# A nanobody against a GntR-type protein

A glutamate on one of the target's helices stands out in this site, where an arginine and tyrosines from the nanobody converge on it. Beside the helix lies a strand, followed by a tail bearing a phenylalanine. The target is an HTH gntR-type domain-containing protein from Eubacteriales.

Target sequence: MMNWAIDTKERLYQKLADEIFFRVLHGEFPPGSKLPSRTVLIKEANTSQDTLRKALVQLTVQKVLFKTRQGVYVTSDEQVLKKVRQQYIERTISKCQSALKKVNCEANIQIENEFE

Starting nanobody: QVQLVESGGGSVQAGGSLRLSCAASGNTLSDYVVGWFRQAPGKEREGVAALRSDLRITYYADSVKGRFTVSLDNAKNTVYLQMNSLKPEDTALYYCAAIPASRRNGDYSSRAFDYWGQGTQVTVSA

In silico complex, binder last:
Amino acid sequence: MMNWAIDTKERLYQKLADEIFFRVLHGEFPPGSKLPSRTVLIKEANTSQDTLRKALVQLTVQKVLFKTRQGVYVTSDEQVLKKVRQQYIERTISKCQSALKKVNCEANIQIENEFE
Amino acid sequence: QVQLVESGGGSVQAGGSLRLSCAASGNTLSDYVVGWFRQAPGKEREGVAALRSDLRITYYADSVKGRFTVSLDNAKNTVYLQMNSLKPEDTALYYCAAIPASRRNGDYSSRAFDYWGQGTQVTVSA
């Protein structure tokens, strides 16, 4: 008897990291500002300490966030934000292309206003 | 290691068309992100278009969207930039550049590209 290996897990911390990044992009967390405390973020995102910790580590490695003695801050570096935004776009397209291949579909994707 | 040679530049009147070619020797361009950049006199080099064949993605600057099309001919190992509805402000030295797709990290600035052609001049008169 054979069991199909079905991936029922998405990395929750990746979703949370993306959500925080969107708020940075949209200005809810402005450039150079102090990020809300972990207590506030856990409550507002309805998440765990461990999930938040992993999300913040990822964003710190990407240089979207940086730690100081006064707290965690959002970068003012527009080039970092453009780079991380681009990584999100390409990761999303890569997932899409992989999914389409499972049904024998190919798609060409044109991205406008993304190159300067 | 890839070597890039641009061709197809020239002079045209506004509203005209040109097709630039970026022919590669060495490695296959389908394994690269290929970008087109341009530099007008007294201005900084700017990105125009890019192609990432492994993900079937093309990118365009706002100033050229709808007018320029980037494509790859695998058999000729050549990337093209089709430029339609040319404007005097498109006048520049045009470069193709490449970086292996496996080494890309989301940075599409000119500083991210390792391999460069020598450029081809495009001049658009009013």
């Amino acid at each position: 008897m054979m069991n199909w290996a079905i991936d029922t897990k998405e990395r929750l911390y990746q979703k949370l990291a993306d959500e925080i990044f969107f708020r940075v992009l949209h200005g809810e967390f402005p450039p150079g500002s102090k990020l809300p405390s972990r207590t506030v973020l856990i409550k507002e995102a309805n998440t765990s300490q461990d999930t938040l910790r992993k999300a913040l580590v990822q964003l710190t490695v990407q240089k979207v966030l940086f730690k100081t003695r006064q707290g965690v801050y959002v970068t003012s570096d527009e080039q970092v934000l453009k780079k991380v935004r681009q990584q999100y776009i390409e990761r999303t397209i890569s997932k899409c292309q992989s999914a389409l291949k499972k049904v024998n579909c190919e798609a060409n994707i044109q991205i406008e206003n993304e190159f300067e | 290691q890839v070597q890039l040679v641009e061709s197809g530049g020239g002079s045209v009147q506004a509203g005209g068309s040109l097709r630039l070619s970026c022919a590669a020797s060495g490695n296959t361009l389908s394994d690269y992100v290929v970008g087109w950049f341009r530099q007008a006199p007294g201005k900084e080099r700017e990105g125009v278009a890019a192609l990432r064949s492994d993900l079937r993605i093309t990118y365009y600057a706002d100033s050229v969207k709808g007018r320029f099309t980037v494509s790859l001919d695998n058999a000729k190992n050549t990337v093209y930039l089709q430029m339609n509805s040319l404007k005097p402000e498109d006048t520049a030295l045009y470069y193709c550049a490449a970086i292996p797709a496996s080494r890309r990290n989301g940075d599409y600035s000119s500083r991210a590209f390792d391999y460069w052609g020598q450029g081809t001049q495009v001049t658009v008169s009013a």

All structures here are computed, and each change in binding reflects how a structure predictor rates that variant's interface, with nothing measured. Numbering runs sequentially along each chain, without an antibody scheme.

At the start, the binder's CDR2 pairs backbone to backbone with the target strand at I109 and I111, and binder Y60 extends the pairing to target N113. The glutamate, target E90, forms a salt bridge with binder R52 and hydrogen bonds with binder Y59 and Y108. Each step makes one or more swaps in the binder and is compared with the working design, the best so far.

## CDR2 and the target strand

Q: What does T58Y, in CDR2, do to the starting design?

A: The predicted effect is negative. Binder T58 hydrogen-bonds through its backbone to target I109 and I111. Tyrosine could in principle do the same, but the model cannot place this variant reliably, so the cause is unclear.

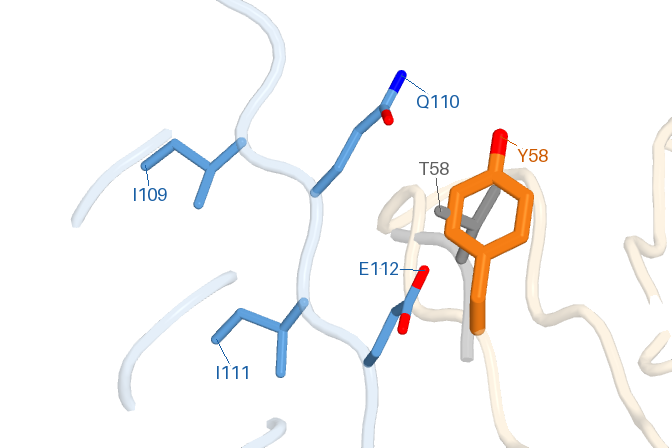
T58Y near target I109, Q110, I111 and E112, with the old side chain gray, the new one orange and target residues blue. These views use one predicted model apiece and draw its polar contacts as dashes; the text goes by what most predictions agree on, which may be fewer bonds.

Q: How do the CDR2 swaps R56E, I57T, T58Y and Y59H fare together?

A: They underperform in silico, with no dependable pose. Binder R56 forms a salt bridge with target E106, which a glutamate would be expected to repel. Binder I57 lies against target I93 and I111, a greasy surface less suited to threonine. With positions 58 and 59 also changed, no single swap can be blamed.

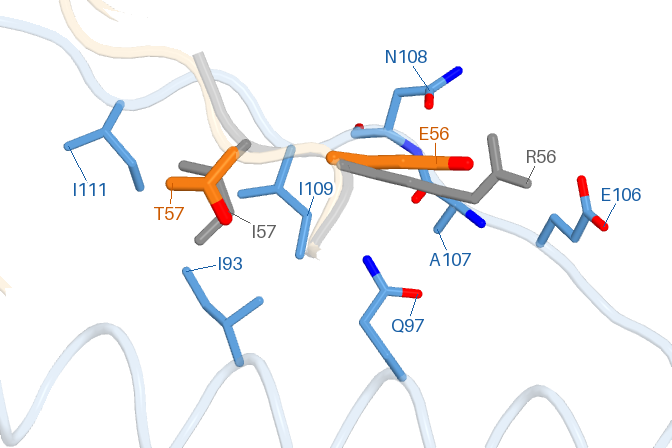
R56E and I57T, laid onto the earlier pose, near target I93, E106, I109 and I111.

Q: What about R56G alone?

A: By the model, this variant is less likely to bind. Binder R56 lies along target E106, A107 and N108, pairing its charge with E106. Glycine removes that side chain and loosens the backbone, either of which may explain why no clear pose emerges.

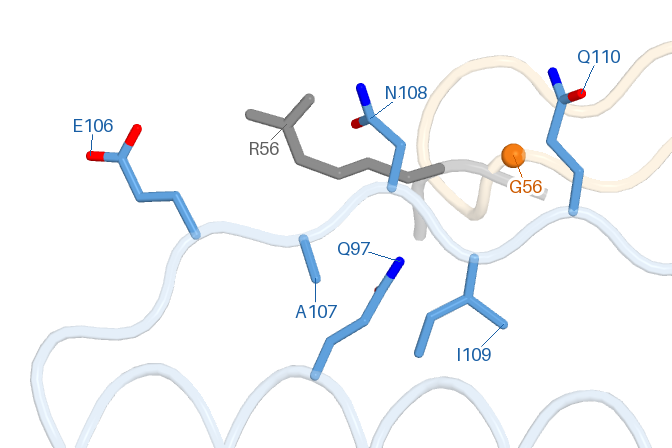
R56G near target E106, A107, N108 and I109.

Q: What follows from Y59F, also in CDR2?

A: The prediction hardly changes. Binder Y59 hydrogen-bonds to target Q86 and E90 and touches I111 and F115, whereas phenylalanine, lacking the hydroxyl, rests on I111 and N113. Binder F37 loses target F115, binder Y60 loses its backbone pairing, and binder D62 nears the like-charged target E112. The hydroxyl appears dispensable, and the working design stays.

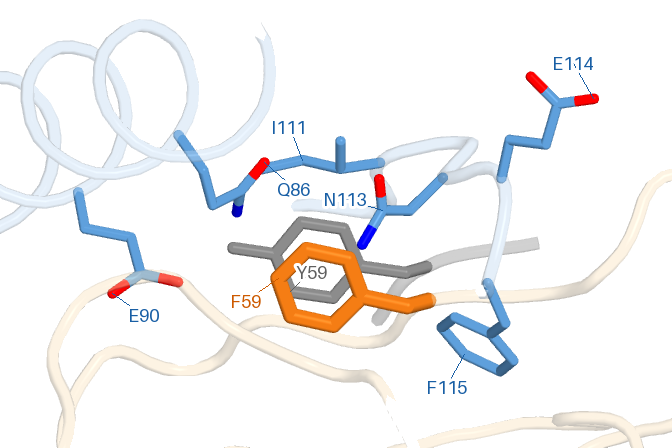
Y59F near target Q86, E90, I111, N113 and F115.

Q: Next door to the previous swaps in CDR2, what does I57F do?

A: It underperforms in silico. Binder I57 sits against target I93 and I111, where helix meets strand. Phenylalanine is hydrophobic too, but its rigid ring may be too bulky there; the pose is too uncertain to confirm this.

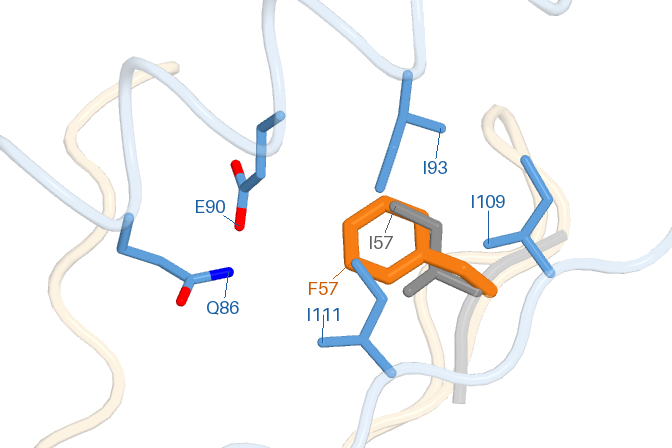
I57F near target E90, I93, I109 and I111.

## The strand and the CDR3 loop

Q: What comes of T58S with the CDR3 swaps R104A, D107N and A112D?

A: The predicted effect is neutral, and none is kept. Binder S58 retains threonine's backbone bonds to target I109 and I111. Binder positions 104 and 112 have no lasting target contact before or after, and the new N107 only grazes target Q79 and K83.

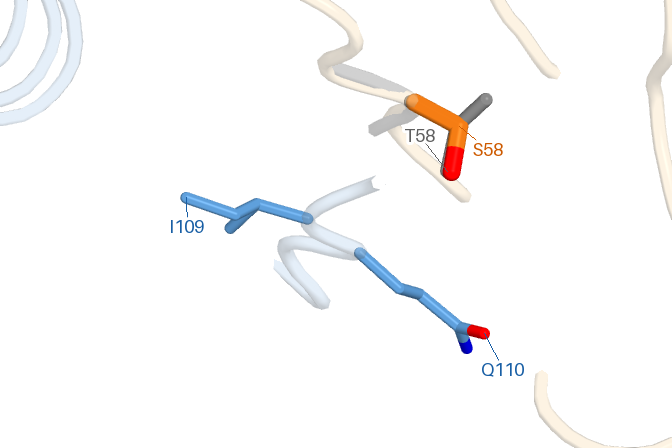
T58S near target I109 and Q110.

Q: How does T58P compare with the working design?

A: It is less likely to bind, by the model, which finds no settled pose. Binder position 58 pairs with target I109 and I111 through its main chain. Proline has no amide hydrogen to donate and bends a strand, so it probably disrupts that pairing.

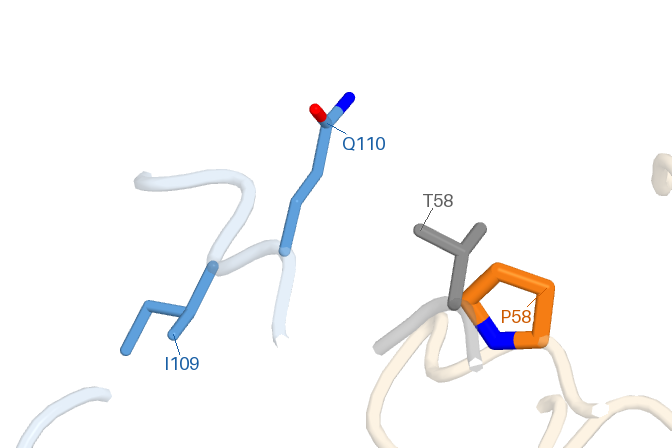
T58P near target I109 and Q110.

Q: What happens with L55Y and I57L in CDR2, plus G106D and Y108F in CDR3?

A: The predicted effect is negative, and the pose becomes uncertain. In the working design, binder L55 touches target S94, I57 touches I93 and I111, and G106 skims the helix. Binder Y108 hydrogen-bonds to target E90, which phenylalanine cannot do. This step cannot separate these possible causes.

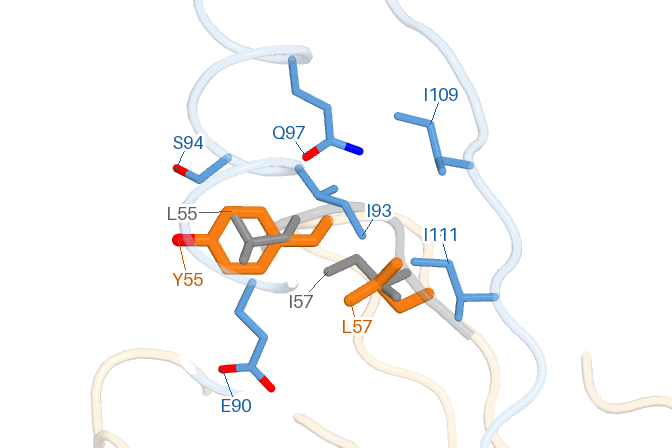
L55Y and I57L near target E90, I93, S94, Q97 and I111.

Q: What does R104L do in CDR3?

A: It outperforms the starting design by a wide margin in silico and becomes the working design. Binder R104 has no steady target contact, and leucine only brushes target E90, while binder L55 now also rests on E90. These small changes do not explain so large a gain. Leucine may favor a useful loop shape; simply losing the charge seems insufficient, since the variant containing R104A gained nothing.

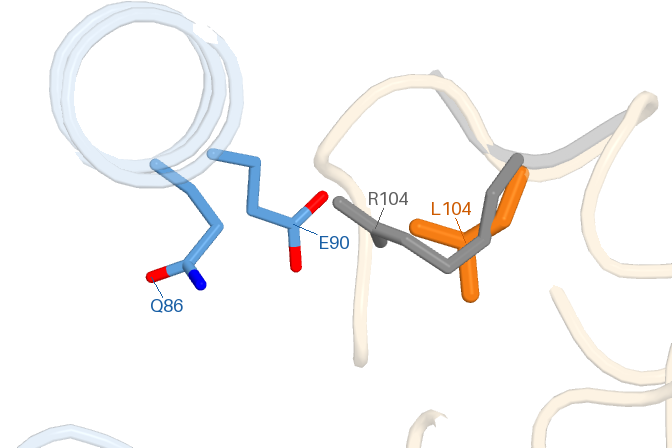
R104L near target Q86 and E90.

## Where helix and strand meet

Q: With L104 in place, what does I57L do in CDR2?

A: The variant is about as likely to bind, by the model, and is not kept. Leucine preserves isoleucine's contacts with target I93 and I111 and also reaches E90 and I109. Either aliphatic shape seems to fit, and the extra contacts bring no clear benefit.

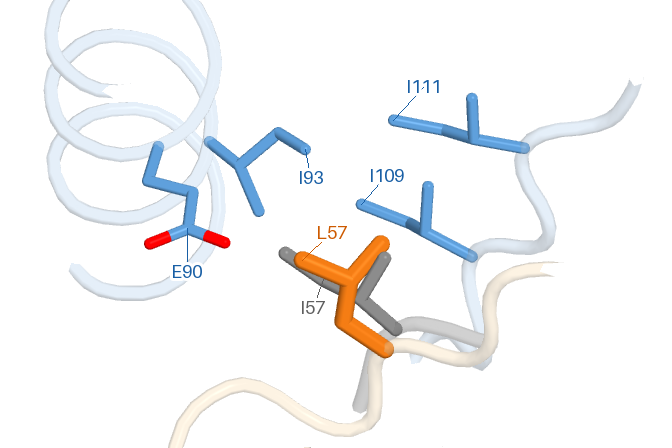
I57L near target E90, I93, I109 and I111.

Q: How does T58Y fare on this working design?

A: It performs on a par in silico, so the working design stands. Binder Y58 keeps the backbone bonds to target I109 and I111 and lays its ring on N108, while binder L55 loses touch with target E90. The same swap was unfavorable before R104L, so its effect depends on the rest of the binder.

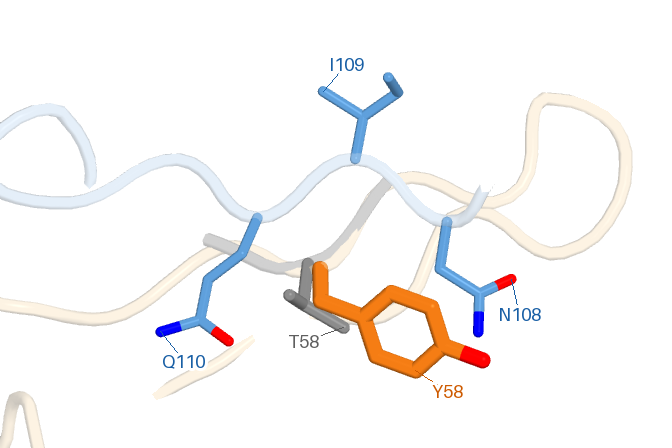
T58Y near target N108, I109 and Q110.

Q: What if I57L, T58Y and Y59L in CDR2 come together with A112G in CDR3?

A: The predicted effect is positive, and all four swaps join the working design. Binder L57 adds target E90 and I109 to its contacts, and Y58 covers N108 and Q110 with its backbone pairing intact. Binder L59 gives up tyrosine's hydrogen bonds to target Q86 and E90 and sits on I111 and N113. Binder position 112 still makes no steady contact.

Elsewhere, binder L55 reaches target I93 and binder A61 reaches target F115, though binder D62 approaches the like-charged target E112. Better hydrophobic packing may explain the gain, but no single swap can be credited.

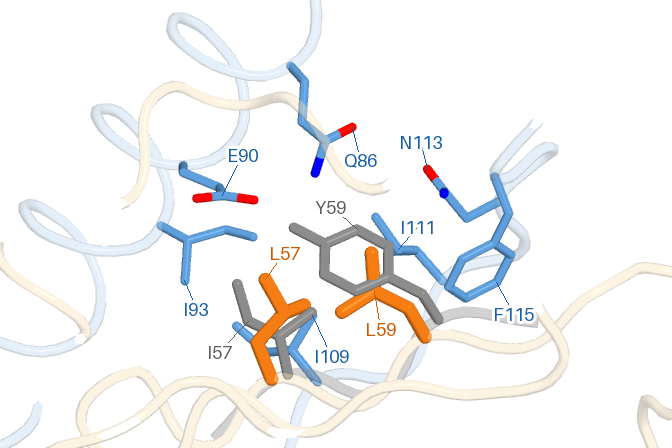
Y59L and I57L near target Q86, E90, I93, I111 and N113.

Q: What is the result of R52N, Y58T and L59Y in CDR2, with I99Q in CDR3?

A: By the model, binding becomes far less likely, and no reliable pose remains. Y58T and L59Y restore residues that earlier designs accommodated. That casts suspicion on R52N, which removes the charge paired with target E90, and on I99Q, which makes a residue without steady target contact polar. Neither is isolated here.

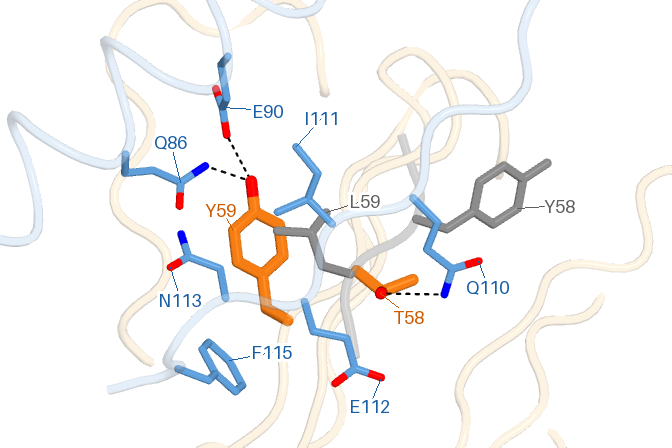
L59Y and Y58T near target Q86, E90, Q110, I111 and N113.

Q: And L57F in CDR2, with L104I, G106P and S109D in CDR3?

A: This set underperforms sharply in silico and cannot be placed with confidence. Binder L57 nestles among target E90, I93, I109 and I111, and phenylalanine at this position was unfavorable on its own earlier. Binder L104, G106 and S109 touch the target only lightly, but their replacements could reshape CDR3, so the cause may be shared.

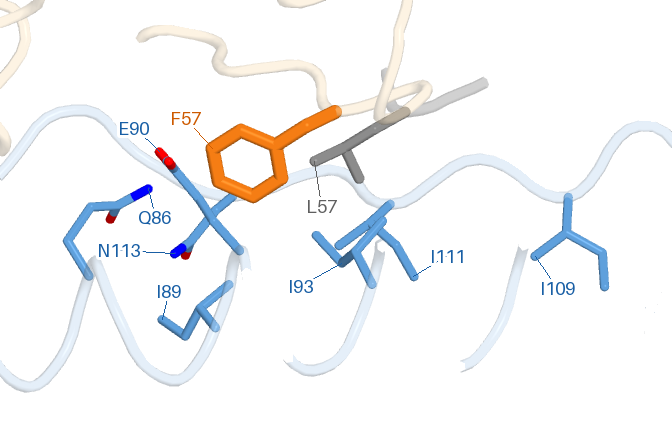
L57F near target E90, I93, I109 and I111.

## CDR3 and the helix face

Q: What does the conservative CDR3 swap I99V do?

A: Its predicted effect is negative. Neither residue holds a steady target contact, yet binder R56 loses its salt bridge to target E106 and its packing on E106 and A107. New contacts, including binder D54 with target Q97 and binder Y58 with target E112, apparently do not compensate. Binder I99 may support the interface indirectly.

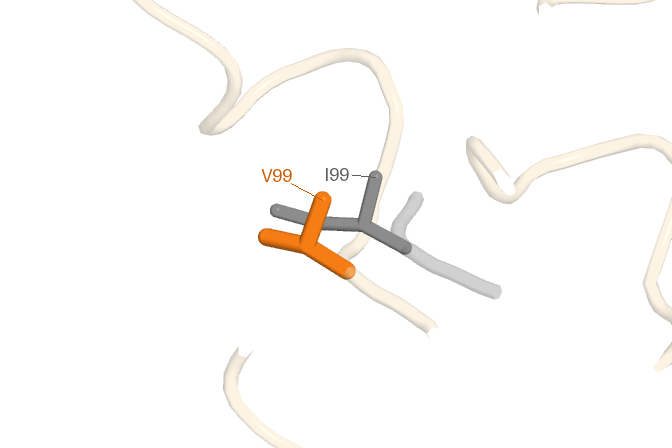
I99V, with no target residue close enough to be drawn.

Q: What about Y108F alone, in CDR3?

A: The variant is much less likely to bind, by the model, and lacks a trustworthy pose. Binder Y108 presses against target Q86, E90 and F115 and hydrogen-bonds to E90. Only the hydroxyl is removed, which points to that bond as important. It may matter all the more because binder position 59 no longer bonds to target E90.

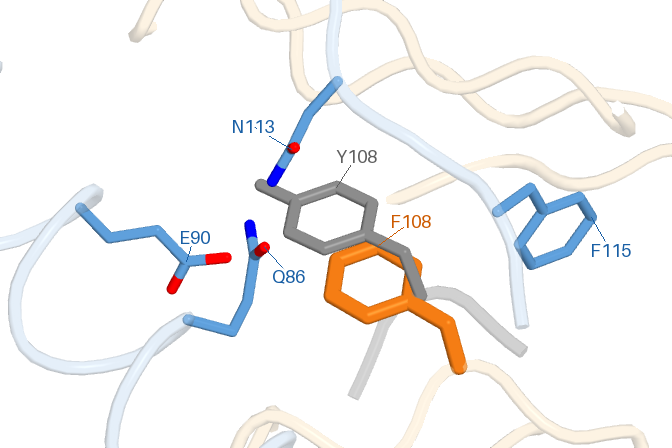
Y108F near target Q86, E90, N113 and F115.

Q: How does R56V in CDR2 fare alongside N105D, Y108E and S109Y in CDR3?

A: The predicted effect is strongly negative, with the pose unresolved. Valine cannot reproduce binder R56's salt bridge to target E106. Y108E trades a hydrogen-bonding ring for a negative charge near target E90, and N105D adds another where the binder's backbone meets target Q87. Any of these, or the bulk of S109Y, could contribute.

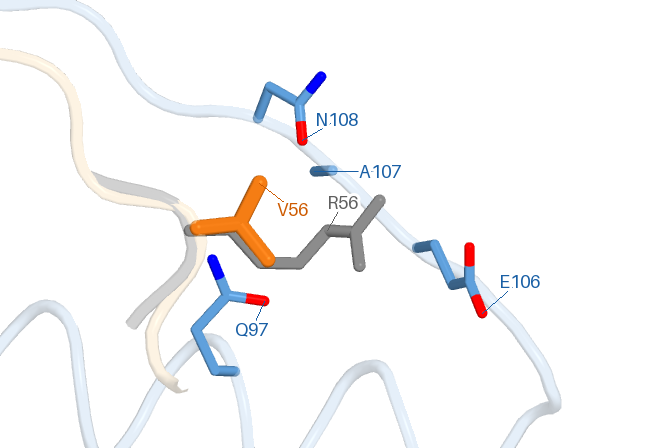
R56V, laid onto the earlier pose, near target Q97, E106, A107 and N108.

Q: What comes of R56L in CDR2 with G106L, Y108F and R111I in CDR3?

A: The combination falls far short of the working design in silico, without a convincing pose. Y108F was very costly alone and could account for this. R56L also removes the charge facing target E106, while binder G106 and R111 only skim the target helix. Their separate effects remain unknown.

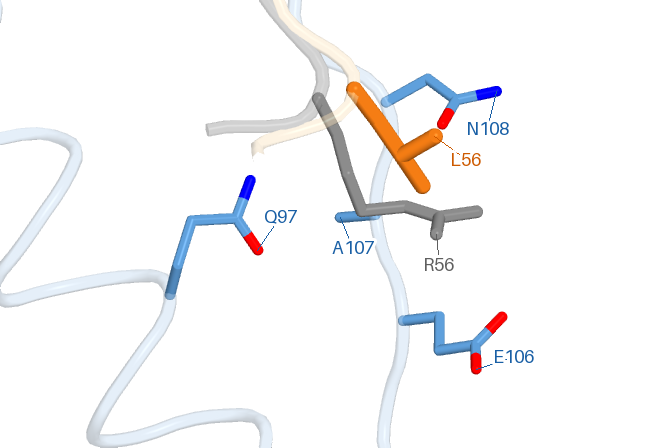
R56L, laid onto the earlier pose, near target Q97, E106, A107 and N108.

## The whole interface

The best design carries I57L, T58Y, Y59L, R104L and A112G. By the model it is far more likely to bind than the start, although its predicted interface is only moderately confident.

Final nanobody: QVQLVESGGGSVQAGGSLRLSCAASGNTLSDYVVGWFRQAPGKEREGVAALRSDLRLYLYADSVKGRFTVSLDNAKNTVYLQMNSLKPEDTALYYCAAIPASRLNGDYSSRGFDYWGQGTQVTVSA

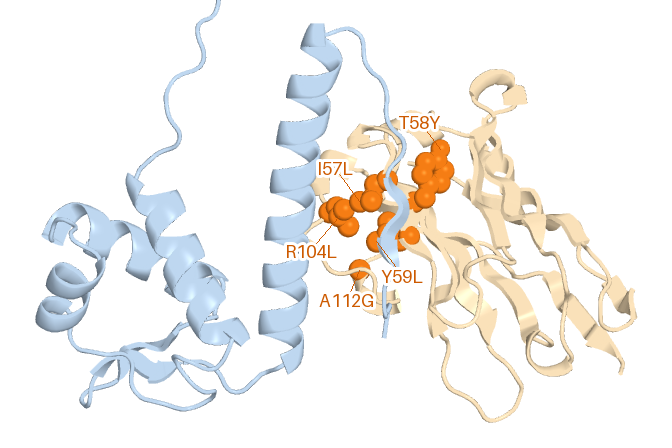
The final complex, with the target pale blue, the binder pale orange and side chains that differ from the start as orange spheres.

The predictions favor a binder that pairs its backbone with target I109, I111 and N113 through positions 58 and 60. Position 58 accepts threonine or serine, and tyrosine in some settings. Beside it, position 57 suits isoleucine or leucine against target I93 and I111, and position 59 can be hydrophobic without a hydroxyl.

The target's glutamates appear to want polar partners: binder R56 for E106, and binder Y108 for E90. Binder R52 also pairs with target E90, though it was never changed alone. Within CDR3, the predictions favor leucine at 104 and isoleucine over valine at 99, despite little or no direct contact. They argue against proline at 58, phenylalanine at 57, stripping away the arginine at 56, and removing the hydroxyl of Y108.